# Designing a nanobody against virulence-associated protein A

The target is the bacterial virulence-associated protein A, possibly just one domain of it. The binder is a 125-residue nanobody.

Target sequence: MPMKNPPHPGDLIKTEVVEALGLNVSKAAEILKVRRATLSDLLNGKAALTPDMALRIEKAFGPDMDHLLRMQLAYDVARTRKHARDISVKRYIPA

Starting nanobody: QVQLVESGGGLVQAGGSLRLSCAASGFTLPPVYMAWFRRAPGKEREFVAAISSFVGRTYYADSVKGRFTISRDHAKNTVSLQMNSLRPEDTAVYYCAAGYEPPRGGFKAEDVDYWGQGTRVTVSA

Modelled complex:
Amino acid sequence: MPMKNPPHPGDLIKTEVVEALGLNVSKAAEILKVRRATLSDLLNGKAALTPDMALRIEKAFGPDMDHLLRMQLAYDVARTRKHARDISVKRYIPA
Amino acid sequence: QVQLVESGGGLVQAGGSLRLSCAASGFTLPPVYMAWFRRAPGKEREFVAAISSFVGRTYYADSVKGRFTISRDHAKNTVSLQMNSLRPEDTAVYYCAAGYEPPRGGFKAEDVDYWGQGTRVTVSA
């Protein structure tokens, strides 16, 4: 699934869920039953979206957990590909 | 292959209404937003309206606010643009668009991941 520059899912959740519903971070964290700092780190791109957080968001706000996690995967793949040269691993060649 | 197919364009008198539709297919990862852009003769493509996939947040260019309404039908995987109170200045080729990058500072054509072929709208004086 090639995307040139996938967004961090936290950015998507911030603008397309939290702000779209008129919530601030403190109220959204309260609804999601998580610490404000945990949610803030996600929304500012400092932490990855976890399956537990994706499920909380689906239950509370509606966006599909699967869709959100697939966006996280796309972000991780693109980011990892950009620094592939920093990872020195050779193909295993069987005898 | 991702395909976006527009329909509903045509000729209409000023003050009239027109409804555009865009059928989307071939996505393995659902887009975060779908949108309409337009290109008037001799001008660059400009943003018209967008709708987010998650909670349905809508966005409109100032020039169309109050006159155009974007909506989405999840069952048919389509997005529509209801255009009311049309003006000659609305004459353009209208393009369906889809993408994954949130609109930070507005929707820009360069950030669109997929385009349709366009449907022509002509508004006569």

The site combines the target's N-terminal loop (including M3 and P7), a helical stretch from D11 to L21, and a mostly helical region from F61 to A74. Numbering runs sequentially along each chain, not by an antibody scheme.

Nothing here is measured in a lab: all structures and outcomes are computed predictions. Each design is built on, and compared with, the best so far, called the working design.

1. Binder P30, in CDR1, rests against target H67 and hydrogen-bonds to it through the backbone. Does P30V sacrifice binding strength? Prediction: Yes, a great deal. The model cannot place the nanobody confidently. Valine's branching near the backbone may disturb the loop.

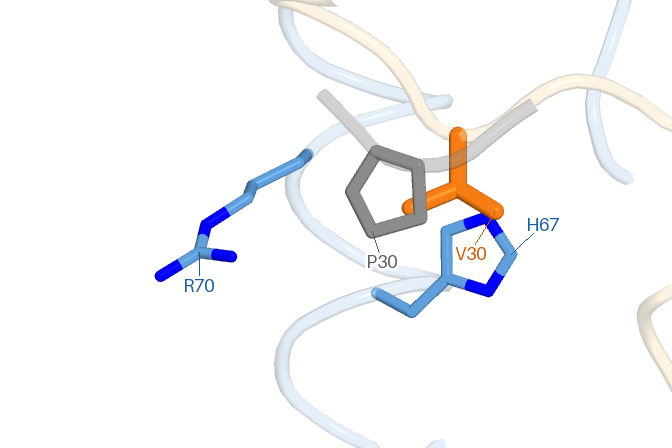
Binder P30V near target H67 and R70, with the old side chain gray, the new one orange and target residues blue. In every panel, a dashed line is a polar contact in that particular model; the description keeps to bonds found in a majority of the models.

2. Binder F54, in CDR2, nestles among target L12, E16, V17, P63, H67 and L68. Is F54L likely to make the binder stickier? Prediction: No, likely far less sticky. No reliable complex emerges. Leucine is also hydrophobic, but probably cannot fill this pocket as a broad, flat ring does.

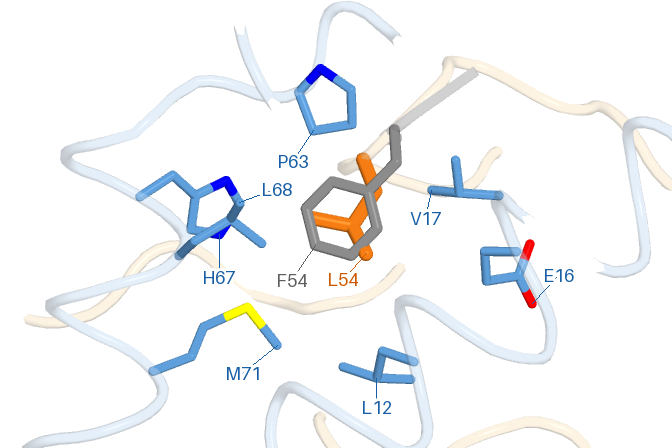
Binder F54L among target L12, E16, V17, P63, H67, L68 and M71.

3. Binder Y100, in CDR3, lies against target M3 and M71. What word describes the binding consequence of Y100I? Prediction: Decline, and a large one. The binding arrangement becomes uncertain. Methionines pair well with aromatic rings, which isoleucine presumably cannot imitate.

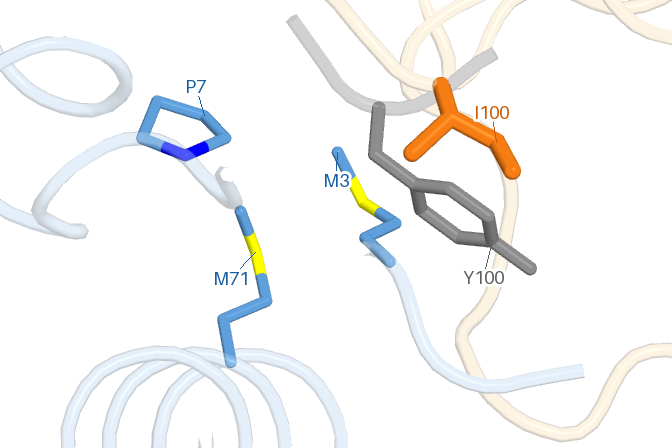
Binder Y100I near target M3, P7 and M71.

4. Binder P30 touches target H67, while G105 in CDR3 has no stable partner on the target. How do P30K and G105E together affect the favourability of binding? Prediction: It goes up, and both enter the working design. K30 keeps proline's contacts. Binder R57 gains a salt bridge to target E19, binder Y59 and P103 settle against target E16, and binder R104 loses its salt bridge to target D11. The loops may have shifted, but neither replacement can be credited alone.

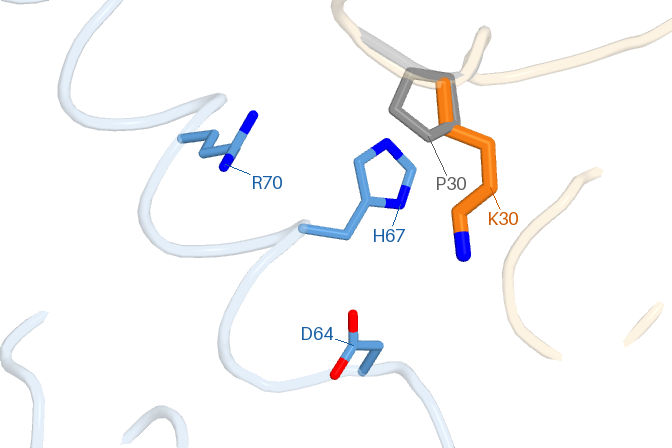
Binder P30K near target D64, H67 and R70.

5. Binder G99, in CDR3, makes no lasting target contact. Does binding survive G99L intact? Prediction: Yes, and it improves, so G99L is kept. Leucine makes no lasting contact either, but binder Y33 now touches and hydrogen-bonds to target E16. Binder F54 and P103 let go of target H67 and E16, respectively. Replacing flexible glycine may brace the loops from within.

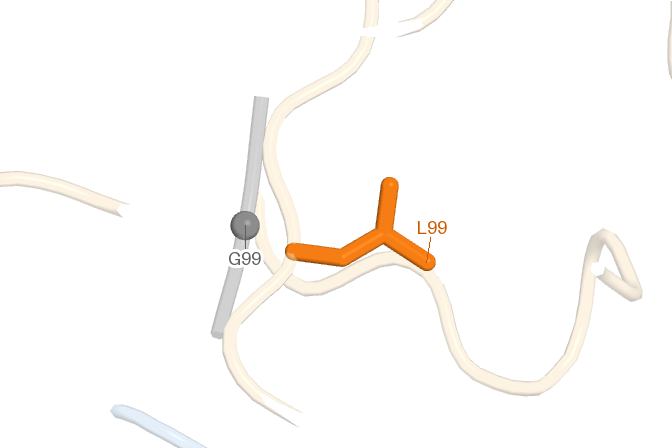
Binder G99L, with no target residue close enough to draw.

6. Binder L29, in CDR1, leans on target R70 and M71. Does L29T sacrifice binding strength? Prediction: Yes, heavily. Threonine only grazes those residues, although binder F54 regains target H67. A shorter, more polar side chain probably covers this patch poorly.

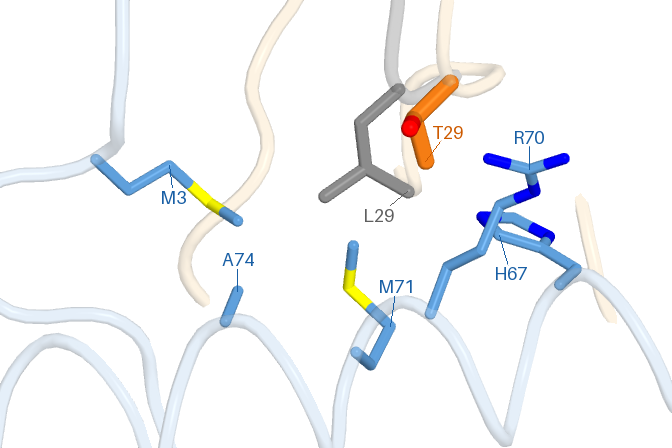
Binder L29T near target M3, H67, R70, M71 and A74.

7. Binder K30 contacts target H67, and E101 in CDR3 brushes target N5 and P7. Are K30S and E101L together likely to make the binder stickier? Prediction: No, likely far less sticky. S30 retains the H67 contacts and L101 rests on P7, so the contacts do not explain the loss.

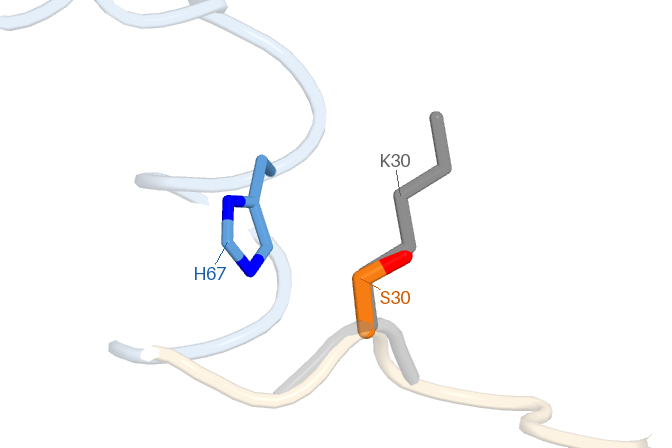
Binder K30S beside target H67.

8. Binder K30 lies against target H67 and forms a backbone hydrogen bond with it. What word describes the binding consequence of the reversal K30P? Prediction: None, or nearly none, and the working design keeps lysine. Proline makes the same contacts, and binder F54 regains H67. This hints that design 4 owes its gain to G105E or the pairing, although G99L has since changed the setting.

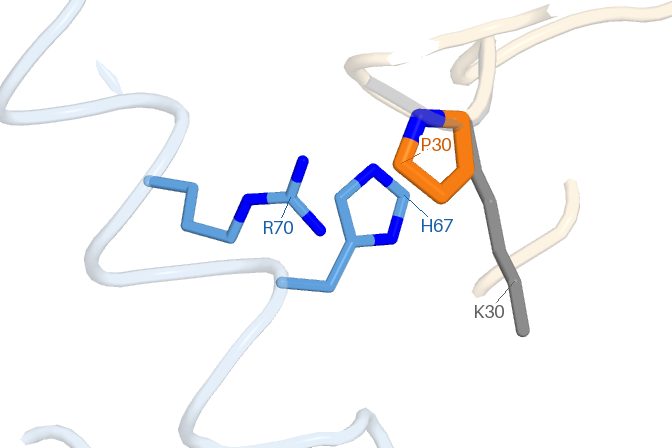
Binder K30P near target H67 and R70.

9. Binder V32, in CDR1, sits against target L12 and M71. How does V32I affect the favourability of binding? Prediction: It goes down. Isoleucine keeps both partners, and binder F54 regains target H67. The contacts show no clear cause, but the extra carbon may crowd a snug space.

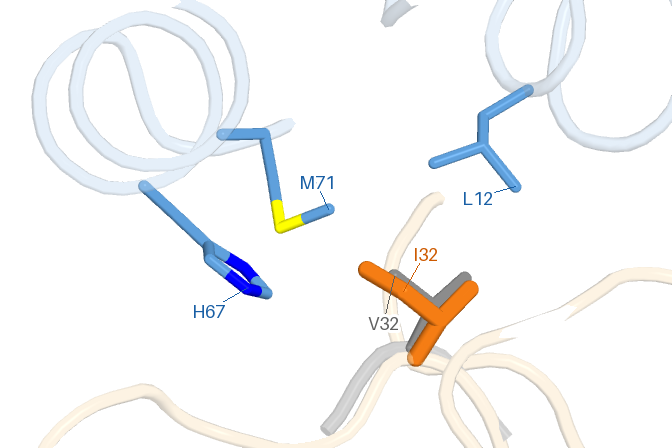
Binder V32I near target L12, H67 and M71.

10. The working design still has V32 against target L12 and M71. Does binding survive V32Y intact? Prediction: No, it weakens sharply. The model finds no convincing placement. Together with V32I, this suggests that the cost grows with side-chain size.

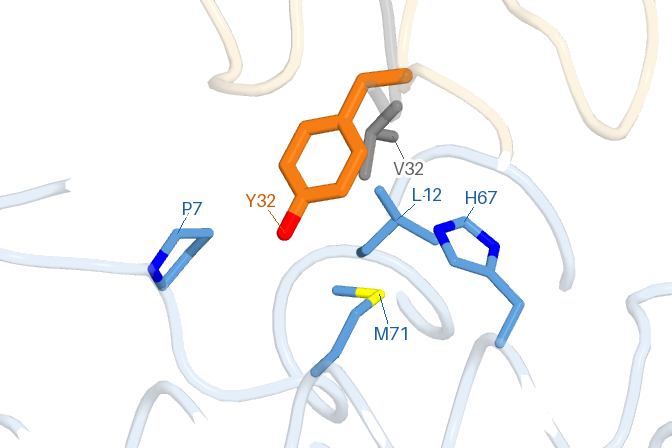
Binder V32Y near target P7, L12, H67 and M71.

11. Binder S52, in CDR2, touches and hydrogen-bonds to target E16. Does S52L sacrifice binding strength? Prediction: Yes, severely. No dependable complex results. Leucine has no hydroxyl to offer and probably pushes greasy bulk against the charged glutamate.

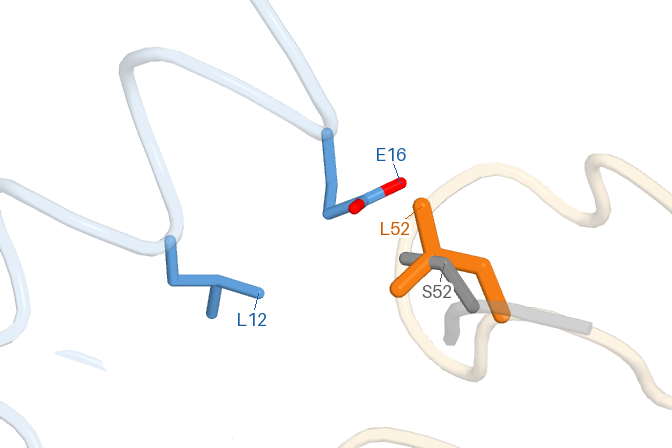
Binder S52L near target L12 and E16.

12. Binder P102, in CDR3, rests on target P7 and L12. Is P102M likely to make the binder stickier? Prediction: No, likely less sticky. Methionine holds no consistent target contact, though binder F54 regains target H67. Proline's compact ring may both shape the loop and fit this surface.

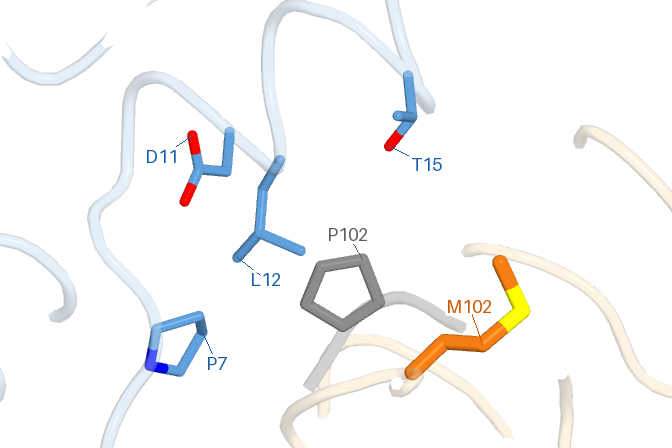
Binder P102M near target P7, D11, L12 and T15.

13. Binder K30 meets target H67 through close packing and a backbone hydrogen bond. What word describes the binding consequence of K30W? Prediction: Decline, a steep one. Tryptophan keeps the bond but loses the packing, while binder F54 regains H67. The bulky ring may be unable to settle beside the histidine.

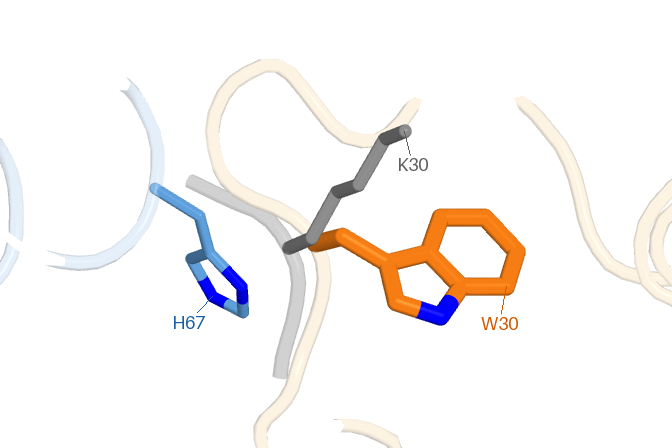
Binder K30W beside target H67.

14. Binder D113, in CDR3, hydrogen-bonds to the backbone of target K4. How does D113E affect the favourability of binding? Prediction: It goes up, and D113E joins the working design. Glutamate gives up that bond and only skims target M1, P2 and M3. It carries the same charge on a longer arm, but the contacts leave the gain unexplained.

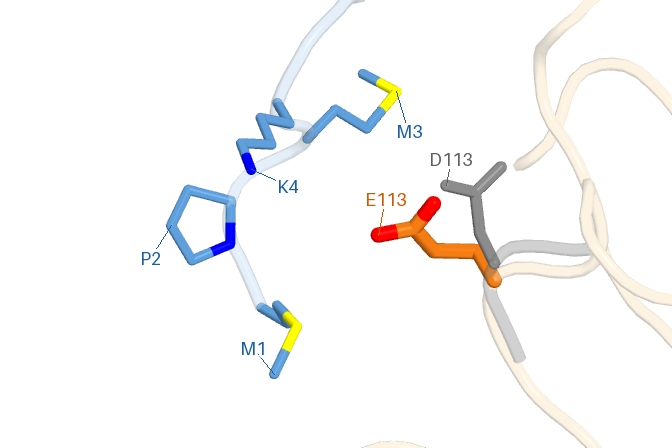
Binder D113E near target M1, P2, M3 and K4.

15. Binder L29 touches target R70 and M71, and its neighbour K30 touches target H67. Does binding survive L29M with K30L intact? Prediction: No, it weakens. M29 adds target M1 to its partners, L30 keeps only the backbone hydrogen bond, and binder Y100 loses target M71. The lost packing may outweigh the addition, and either replacement could be responsible.

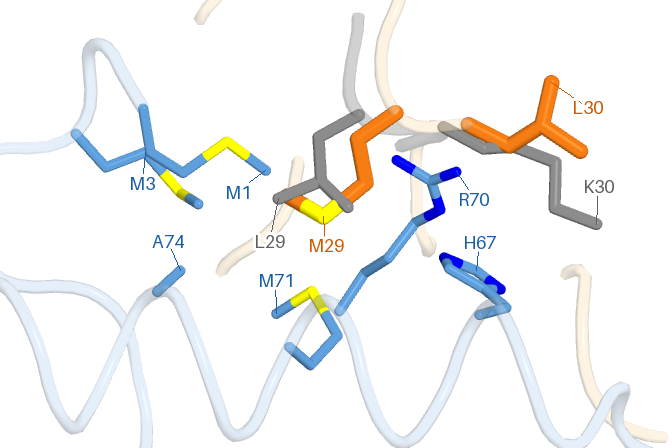
Binder L29M and K30L near target M1, M3, H67, R70, M71 and A74.

16. Binder E101 makes only glancing contact with target N5 and P7. Does E101L alone sacrifice binding strength? Prediction: No, strength is roughly preserved, and the working design keeps glutamate. Leucine settles on P7 without evident benefit. This points to K30S as the likelier problem in design 7, although that design lacks D113E.

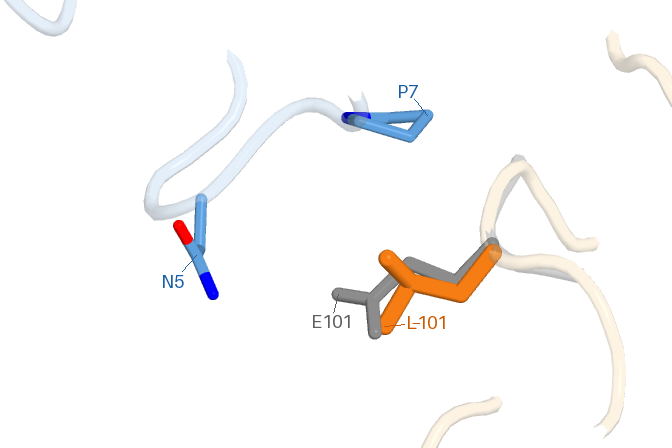
Binder E101L near target N5 and P7.

17. Binder Y33 in CDR1 and Y59 in CDR2 both touch and hydrogen-bond to target E16, and Y33 also meets target L12. Are Y33F and Y59D together likely to make the binder stickier? Prediction: No, likely less sticky. F33 keeps its packing without the bond, and D59 disengages. Binder S52 also loses its bond to E16, while binder R57 trades its bond to the target T15 backbone for a salt bridge with E16. Removing two hydroxyls and adding a negative charge probably unsettles this network, though the two replacements' effects cannot be separated.

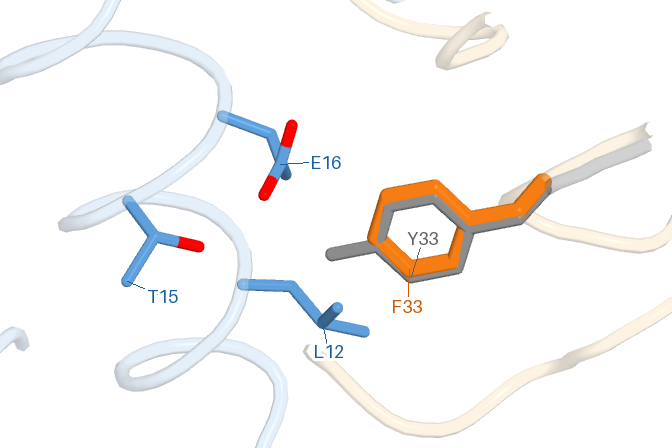
Binder Y33F near target L12, T15 and E16.

The best overall is design 14, which carries P30K, G99L, G105E and D113E. It is predicted to bind far better than the start, with a confidently modelled interface.

Final nanobody: QVQLVESGGGLVQAGGSLRLSCAASGFTLKPVYMAWFRRAPGKEREFVAAISSFVGRTYYADSVKGRFTISRDHAKNTVSLQMNSLRPEDTAVYYCAALYEPPREGFKAEDVEYWGQGTRVTVSA

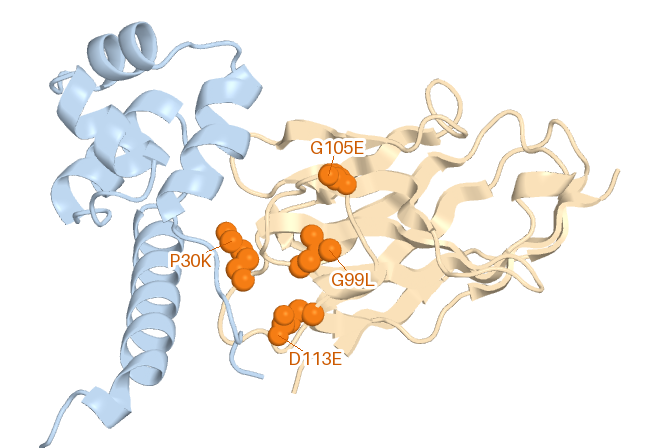
The whole final complex, with the target pale blue, the binder pale orange and side chains that differ from the start as orange spheres.

For this target, the predictions favour a closely fitted hydrophobic interface. That means aromatic rings at binder F54, in the pocket around target L12, V17 and L68, and at binder Y100, against target M3 and M71. On the binder they also favour leucine's reach at 29, a small valine at 32 and a compact proline at 102. Target E16 appears best served by the hydroxyls of binder Y33, S52 and Y59. Binder V55 and R57 complete the interface but are untested.

Binder position 30 accepts lysine or proline, whereas valine, tryptophan and probably serine are disfavoured. The predictions also argue against swapping the rings at binder 54 and 100 for aliphatic side chains, enlarging 32 or putting hydrophobic bulk at 52. Every predicted gain includes a CDR3 replacement with little or no direct target contact, so the modelling favours preserving the central contacts and varying the residues around them.